# Side-chain changes in a minibinder against a Cytophagales phosphoribosylpyrophosphate synthetase

The target was a protein annotated as a phosphoribosylpyrophosphate synthetase from Cytophagales, possibly a single domain of it.

Target sequence: MTMDTVLEIIKKLQDKGYHIDYNKSPNLKKLEKTPQLFKVDEIFRYEGLTDPEDETIVYAISSGINNQKGILVNGYGIYALPEVEEIINKLNAS

Starting 76-residue binder: QLRLRYKSEDEIQIYARVYFLEALRELRRLGTNTVVLPVIDSEGRYKALVFEKEPGATPRELFETFLRAFRRVISQ

The two are predicted to dock like this:
């Protein structure tokens, strides 16, 4: 998977209505505080041609209560955001 | 021919984060603290983004610096 492929995936998700940036603090806090109200619709992984520790993960996320849809992006290894991994685990447990 | 949507701040930041992670990968691969990335601007043209990694900066601080440069490049 190439960089252009990740951009195309995001473009297609946005065309499907996934507009919210879940990495922004207010939105990320909603995922953390009320994970049962959200679900992960799709997961895309990109590691390029380099080290697996350079992986980018794109999550398509939707709310079951208000039809809001958005995107959460996380890195891997030293660039991973620990709160994102904890949040994703909570969404999967729901 | 890829055309990216930059109409909202949310849309801009989503793309900026993907490019930011790519910038960090290139810096690591090259062993440098400056990278030049080709980014697609608001009119679909390729522009060069120059990013310098500040030593000691947190990932959050690095992203904020990257995002400022990204906004300039995609709007001209």
């Amino acid at each position: 998977m190439t960089m252009d492929t990740v951009l195309e995936i995001i473009k297609k998700l946005q065309d499907k209505g996934y507009h919210i940036d879940y990495n922004k603090s207010p939105n990320l806090k909603k995922l953390e505080k009320t994970p049962q109200l959200f679900k992960v619709d799709e997961i895309f992984r990109y590691e390029g041609l380099t080290d697996p520790e350079d992986e980018t993960i794109v999550y398509a996320i939707s709310s079951g209560i208000n039809n809001q849809k958005g995107i959460l992006v996380n890195g891997y290894g030293i660039y991973a955001l620990p709160e994102v991994e904890e949040i994703i685990n909570k969404l999967n447990a729901s | 021919q890829l055309r990216l949507r930059y109409k909202s701040e949310d849309e801009i930041q989503i793309y900026a984060r993907v490019y930011f992670l790519e910038a960090l990968r290139e810096l690591r691969r090259l062993g440098t603290n400056t990278v030049v990335l080709p980014v697609i601007d608001s009119e679909g043209r390729y522009k060069a983004l120059v990013f310098e990694k500040e030593p000691g900066a947190t990932p959050r601080e690095l992203f904020e610096t990257f995002l400022r440069a990204f906004r300039r490049v995609i709007s001209q």

The target's site centred on a hydrophobic patch formed by Met3, Leu7, Ile10, Ile71 and Val73. On one side lay the polar residues Gln14, His19, Asp21 and Lys24, and on the other lay Tyr79 and an acidic stretch around Asp54. The binder laid its first helix across this surface, with its N-terminal loop against the target's first helix. All structures and binding effects described here were computed, not measured.

## Round 1: R5N and I14Y

Predicted binding deteriorated sharply after R5N and I14Y, and no reliable complex was obtained. Binder Arg5 had only grazed target Gln14 and His19, whereas Ile14 had rested against target Ile10, Asp21 and Ile71. Tyrosine may have been too bulky for that space, although the changes were not separated.

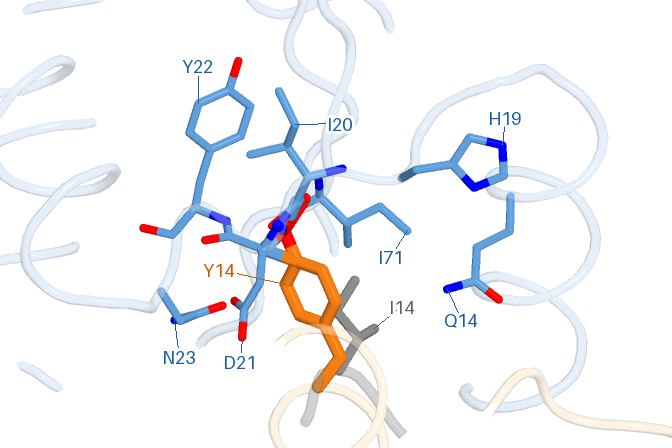
I14Y near target Gln14, Asp21 and Ile71, with the old side chain in gray, the new one in orange and target residues in blue. Only one of the repeated predictions is pictured each time, with dashes for its possible hydrogen bonds; some don't hold up in repeat predictions, and the text doesn't count them.

## Round 2: R3E, E11K, I14L and Y19L

Predicted affinity for this variant fell steeply. The changes reversed the charges of binder Arg3, near target Lys11, and Glu11, which had hydrogen-bonded to target His19. They also reshaped binder positions 14 and 19 over the hydrophobic patch. With no dependable pose, the cause remained unresolved.

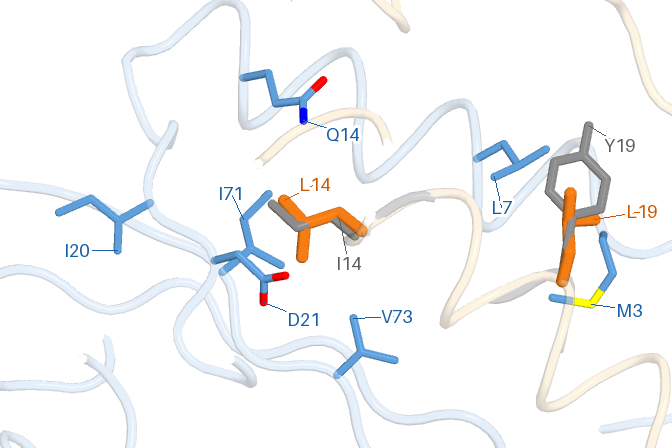
I14L and Y19L near target Met3, Leu7 and Ile71.

## Round 3: L24M and R25H

The L24M/R25H variant was predicted to bind about as well as the best design so far, and was not kept. Binder Met24 lay against target Tyr79, as leucine had. His25 preserved arginine's hydrogen bond to the backbone of target Asp54 but lost target Tyr46 and Thr56. New binder contacts with target Tyr79 and Leu49 may have compensated.

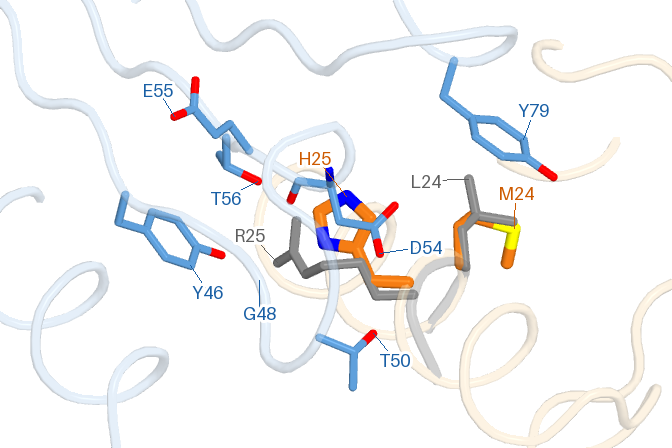
R25H and L24M near target Asp54, Thr56 and Tyr79.

## Round 4: D10H, V18W, L21Q and R25K

This variant was expected to bind far less tightly than the best design so far, and gave no credible pose. Binder Asp10 had formed a salt bridge with target Lys24, Val18 had faced the hydrophobic patch, and Leu21 and Arg25 had both touched target Thr56. Losing the charge pair or crowding the patch with tryptophan could each have contributed.

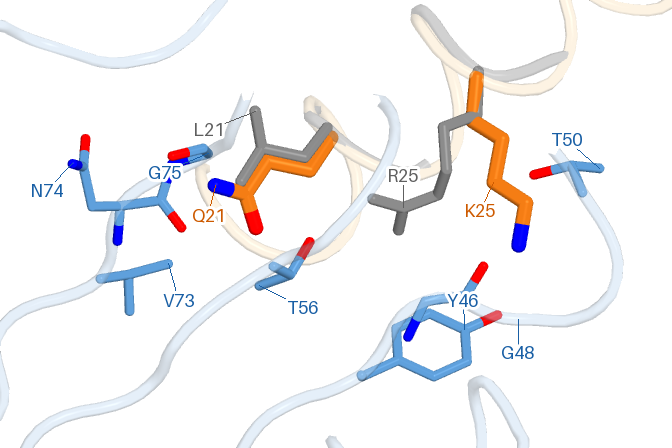
R25K and L21Q overlaid on the earlier pose, near target Tyr46, Thr56 and Gly75.

## Round 5: R25E and R28Q

The R25E/R28Q pair greatly underperformed the best design so far in predicted binding. Binder Glu25 exchanged arginine's hydrogen bonds to target Asp54 and Thr56 for one to Thr50, while Gln28 lost the salt bridges to target Asp51 and Asp54. The binder's N-terminal leucines also left the target. Replacing both arginines and adding an acid probably suited this acidic surface poorly.

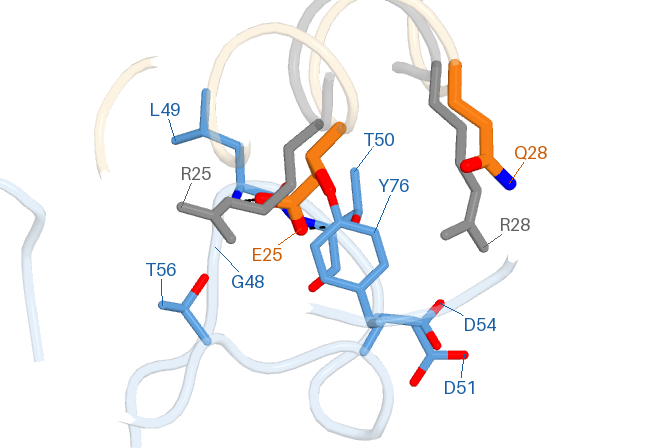
R25E and R28Q near target Thr50, Asp51 and Asp54.

## Round 6: L2F and R25N

Bearing L2F and R25N, the binder was predicted to bind less strongly. Binder Phe2 touched target Leu7 and Glu8, as leucine had. Asn25 retained the backbone hydrogen bond to target Asp54 but lost target Tyr46 and Thr56. Histidine had done likewise without a net penalty, so those losses alone did not explain the result.

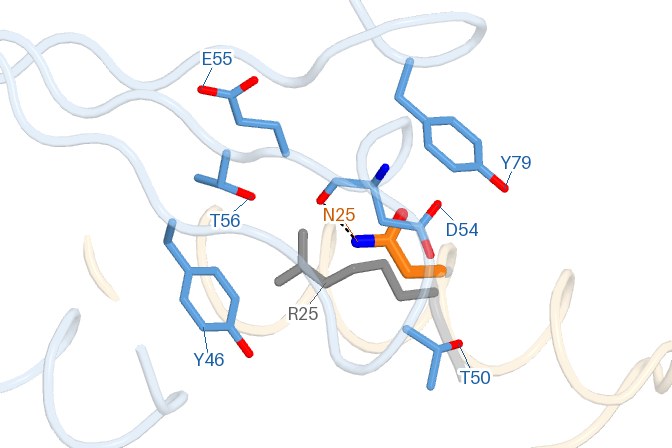
R25N near target Tyr46, Asp54 and Thr56.

## Round 7: L2H and E11F

Modelled binding deteriorated after L2H and E11F. Binder His2 lost its hold on target Leu7 and Glu8. Phe11 traded the hydrogen bond to target His19 for broad packing that reached target Ile10 and Ile71, while binder Asp10 lost its bonds to target Asp21 and Lys24. The extra packing apparently did not repay these losses.

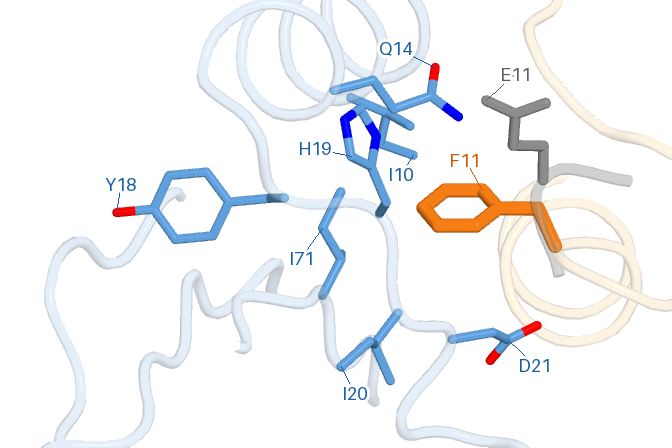
E11F near target Ile10, His19, Asp21 and Ile71.

## Round 8: Q13R and V18A

Predicted affinity rose with Q13R and V18A, and this variant became the best design so far. Binder Gln13 had scarcely reached the target, whereas Arg13 formed a salt bridge with target Asp21 and lay against Lys24. Ala18 only brushed the hydrophobic patch that valine had contacted. The new charge pair, a closer fit of the helix, or both could have accounted for the gain.

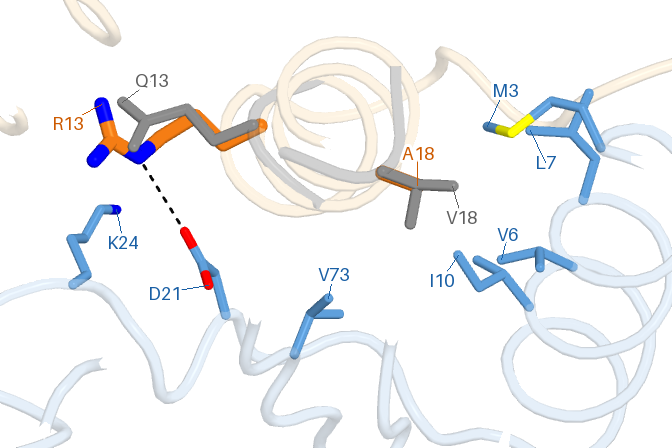
V18A and Q13R near target Met3, Ile10, Asp21 and Lys24.

## Round 9: R13E and P59Q

The R13E/P59Q variant was predicted to bind worse. Binder Glu13 paired with target Lys24 but placed a negative charge beside target Asp21, arginine's former partner. Binder Gln59 replaced proline's packing on target Tyr79 with a hydrogen bond to its backbone, and binder Arg28 lost a salt bridge to target Glu53. Repulsion from Asp21 was a plausible cause.

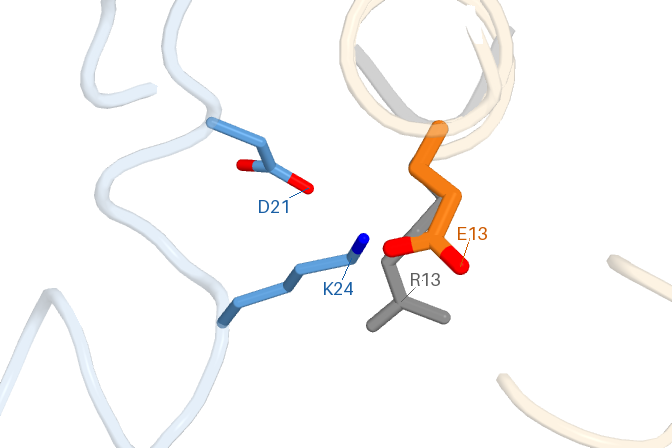
R13E near target Asp21 and Lys24.

## Round 10: R17Q, Y19H, L24A and K53G

This variant was expected to bind far more weakly than the best design so far, and no reliable pose emerged. Binder Arg17 had contacted target Asn23 and Val73, Tyr19 had covered target Met3 and Leu7, and Leu24 and Lys53 had engaged target Tyr79. Shortening all of these side chains probably removed too much interface.

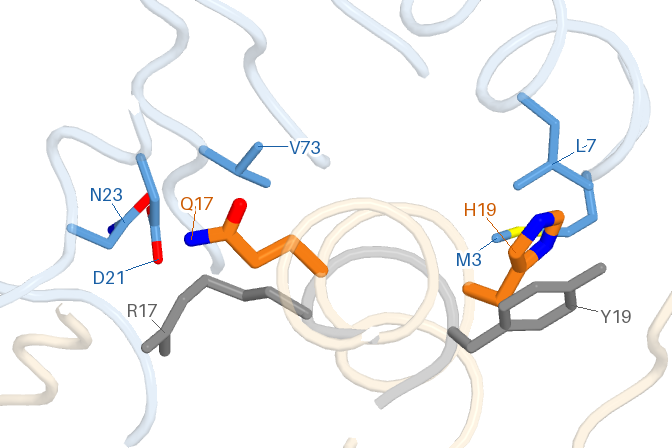
R17Q and Y19H overlaid on the earlier pose, near target Met3, Leu7, Asn23 and Val73.

## Round 11: E11M, R13F, I14R and K53R

These changes fell far below the best design so far in predicted binding, leaving no trustworthy complex. They removed the binder side chains bonded to target His19 and Asp21, and altered the one bonded to target Tyr79. Binder Arg14 would also have brought a charge against target Ile10 and Ile71, a likely liability.

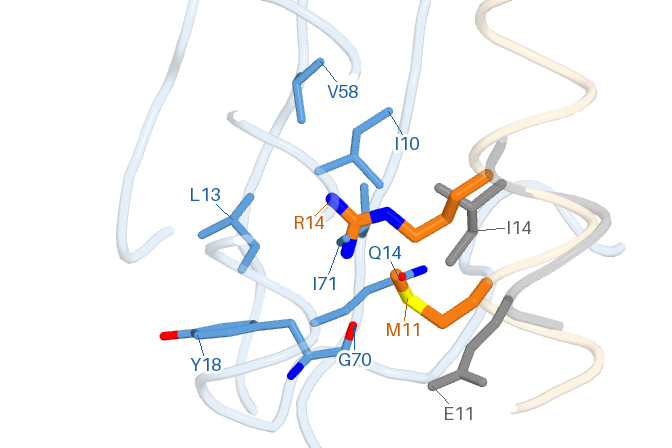
I14R and E11M overlaid on the earlier pose, near target Ile10, Gln14 and Ile71.

## Round 12: R3K and A18T

With R3K and A18T, the binder was predicted to bind less strongly. Binder Lys3 grazed target Lys11, much as arginine had. Thr18 pressed on target Met3 and Ile10, which alanine had only brushed. Its added bulk and hydroxyl probably fitted this nonpolar patch less well.

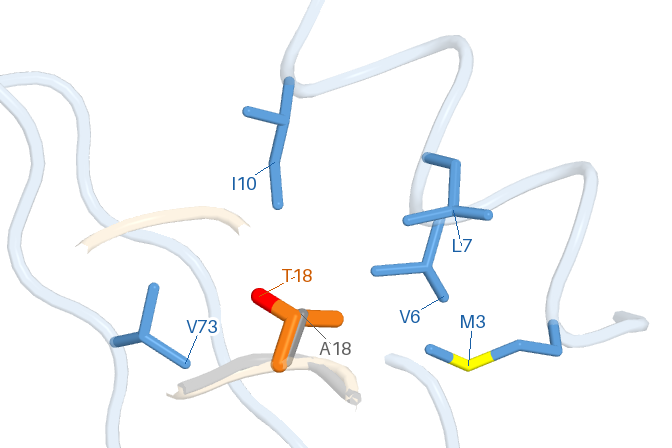
A18T near target Met3, Ile10 and Val73.

## Round 13: R5N, L27M, E43R and P59Q

Predicted binding improved after these changes, and all were carried forward. Binder Asn5 hydrogen-bonded to target Gln14 and Asp15, where arginine had merely rested against Gln14 and His19. The backbone of binder Arg3 gained a hydrogen bond to target Lys11. Binder Gln59 bonded to the backbone of target Tyr79, a residue that binder Arg25 and Arg28 now also touched. Binder positions 27 and 43 made no stable contact.

No single change could be credited. Still, the result suggested that R5N and P59Q had not driven the losses in rounds 1 and 9.

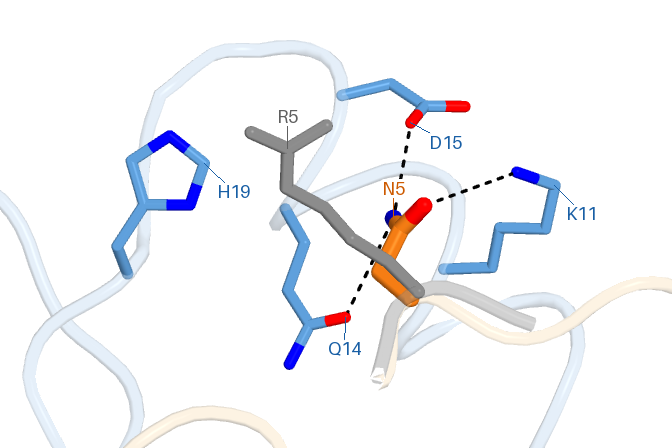
R5N near target Lys11, Gln14, Asp15 and His19.

## Round 14: L2F and K7D

Predicted affinity went down with L2F and K7D. Binder Phe2 kept leucine's contacts with target Leu7 and Glu8, and position 7 stayed off the interface. However, the hydrogen bonds from binder Arg3 to target Lys11 and from binder Asn5 to target Gln14 disappeared, suggesting a disturbed N-terminal loop.

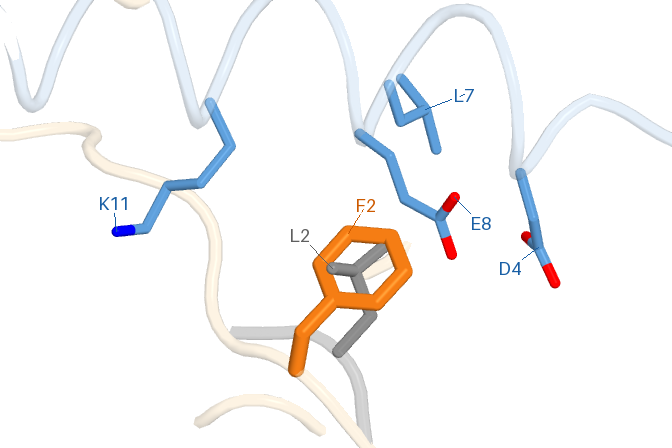
L2F near target Leu7, Glu8 and Lys11.

## Round 15: D10T, E11R, Y19N and R60I

This variant was predicted to bind much worse, with no dependable pose. Binder Asp10 and Glu11 had bonded to target Asp21, Lys24 and His19, and Tyr19 had covered target Met3 and Leu7. Binder Arg60 had only skimmed target Glu83. Removing both acids and the aromatic ring probably mattered most.

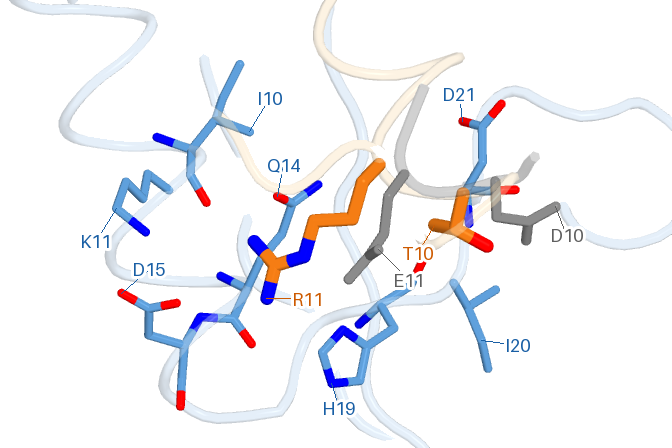
E11R and D10T overlaid on the earlier pose, near target Gln14, His19 and Asp21.

## Round 16: L2F and K47R

The L2F/K47R variant was predicted to bind less tightly than the best design so far. Binder Phe2 moved from target Leu7 toward Lys11, and the backbone hydrogen bond from binder Arg3 was again lost. Binder position 47 made no lasting contact, which pointed to the phenylalanine as the likelier cause.

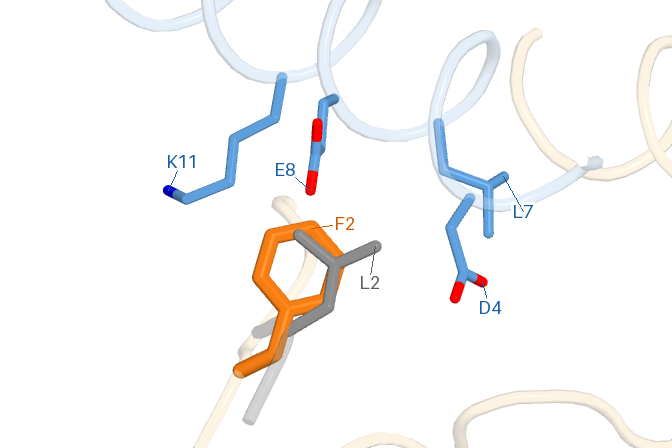
L2F near target Asp4, Leu7, Glu8 and Lys11.

## Round 17: N5S, E11Q, L24E and R28Y

This set markedly underperformed the best design so far in predicted binding, and the binder shifted. Binder Ser5 and Gln11 lost the hydrogen bonds to target Gln14, Asp15 and His19. Binder Glu24 left target Tyr79 and sat near the like-charged Asp54, while Tyr28 touched target Leu49 instead of pairing with Glu53. Both ends of the interface appeared to have lost their anchors.

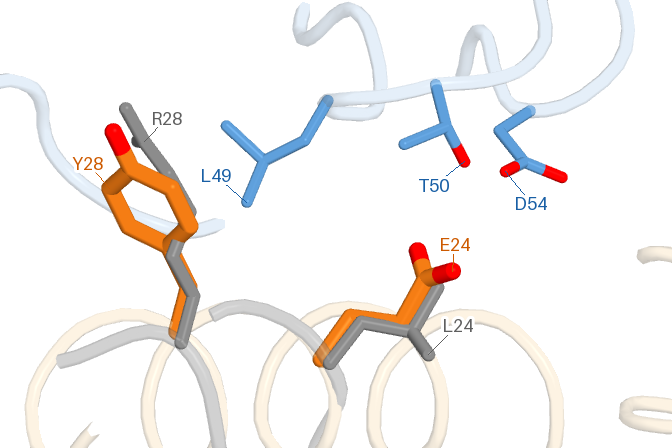
R28Y and L24E near target Leu49, Thr50 and Asp54, with the earlier binder overlaid on the new pose.

## Round 18: K47R and R60E

Carrying K47R and R60E, the binder was predicted to bind with similar strength, and neither change was kept. Binder position 47 remained off the interface, and position 60 exchanged a glancing contact with target Glu83 for one with Leu81. The apparent tolerance of K47R further implicated L2F in round 16.

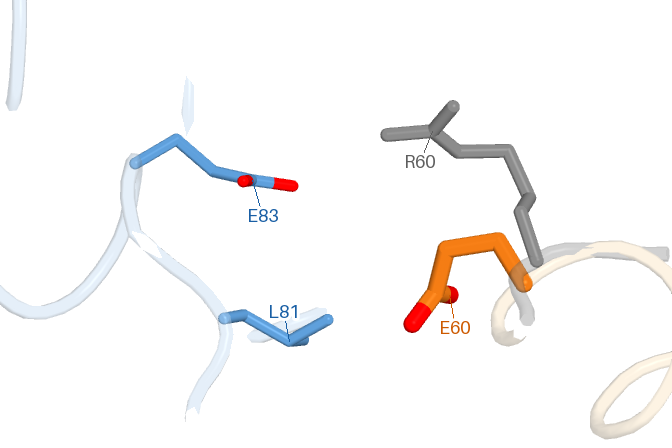
R60E near target Leu81 and Glu83.

## Round 19: R17H, Y19I, R25Y and R60K

Predicted binding remained comparable after these changes, which were not kept. Binder His17 preserved the contacts with target Asn23 and Val73, while Ile19 retained target Leu7 but lost Met3. Binder Tyr25 traded the hydrogen bond to target Thr56 for bonds to the backbones of Glu55 and Tyr76. Binder Lys60 gained a salt bridge to target Glu83 as Arg28 lost its own to Glu53. Gains and losses seemed to balance.

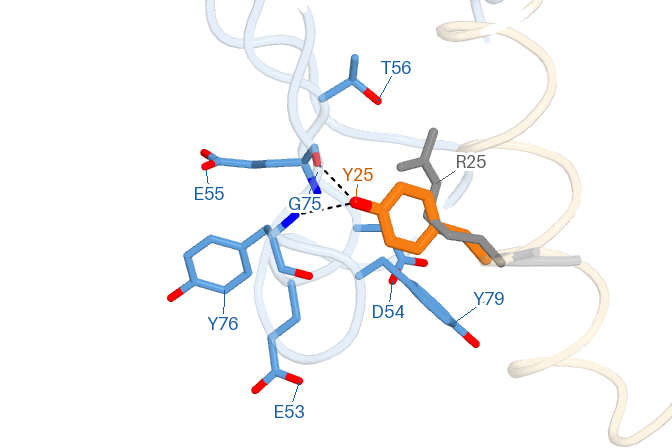
R25Y near target Asp54, Glu55, Tyr76 and Tyr79.

## The final design and the target's preferences

The best design overall came from round 13 and carried R5N, Q13R, V18A, L27M, E43R and P59Q. It was predicted to bind better than the starting design, with a confidently modelled interface.

Final sequence: QLRLNYKSEDEIRIYARAYFLEALREMRRLGTNTVVLPVIDSRGRYKALVFEKEPGATQRELFETFLRAFRRVISQ

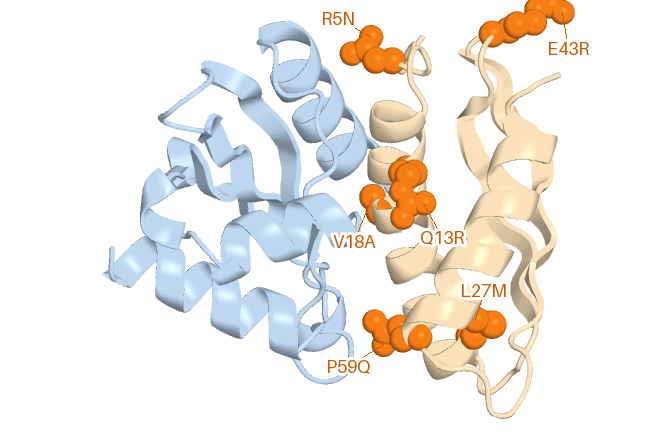
The final complex, with the target in pale blue, the binder in pale orange and side chains that differ from the start as orange spheres.

Because changes came in groups, the preferences at individual positions were inferred. Over the target's hydrophobic patch, the predictions favored binder Ile14, a small nonpolar residue at 18, and tyrosine or possibly isoleucine at 19. Along the polar edge, they favored binder Asp10 and Glu11 facing target Lys24 and His19, Arg13 facing target Asp21, and Asn5 facing target Gln14 and Asp15. At the acidic end, they favored leucine or methionine at binder position 24, a hydrogen-bonding arginine, histidine or tyrosine at 25, Arg28, and Gln59 bonded to the backbone of target Tyr79.

Every variant that replaced binder Leu2, Asp10, Glu11 or Ile14 had weaker predicted binding. The predictions also disfavored bulk or polarity at binder position 18, and acids at 13, 24 or 25, where they would face the target's own negative charges.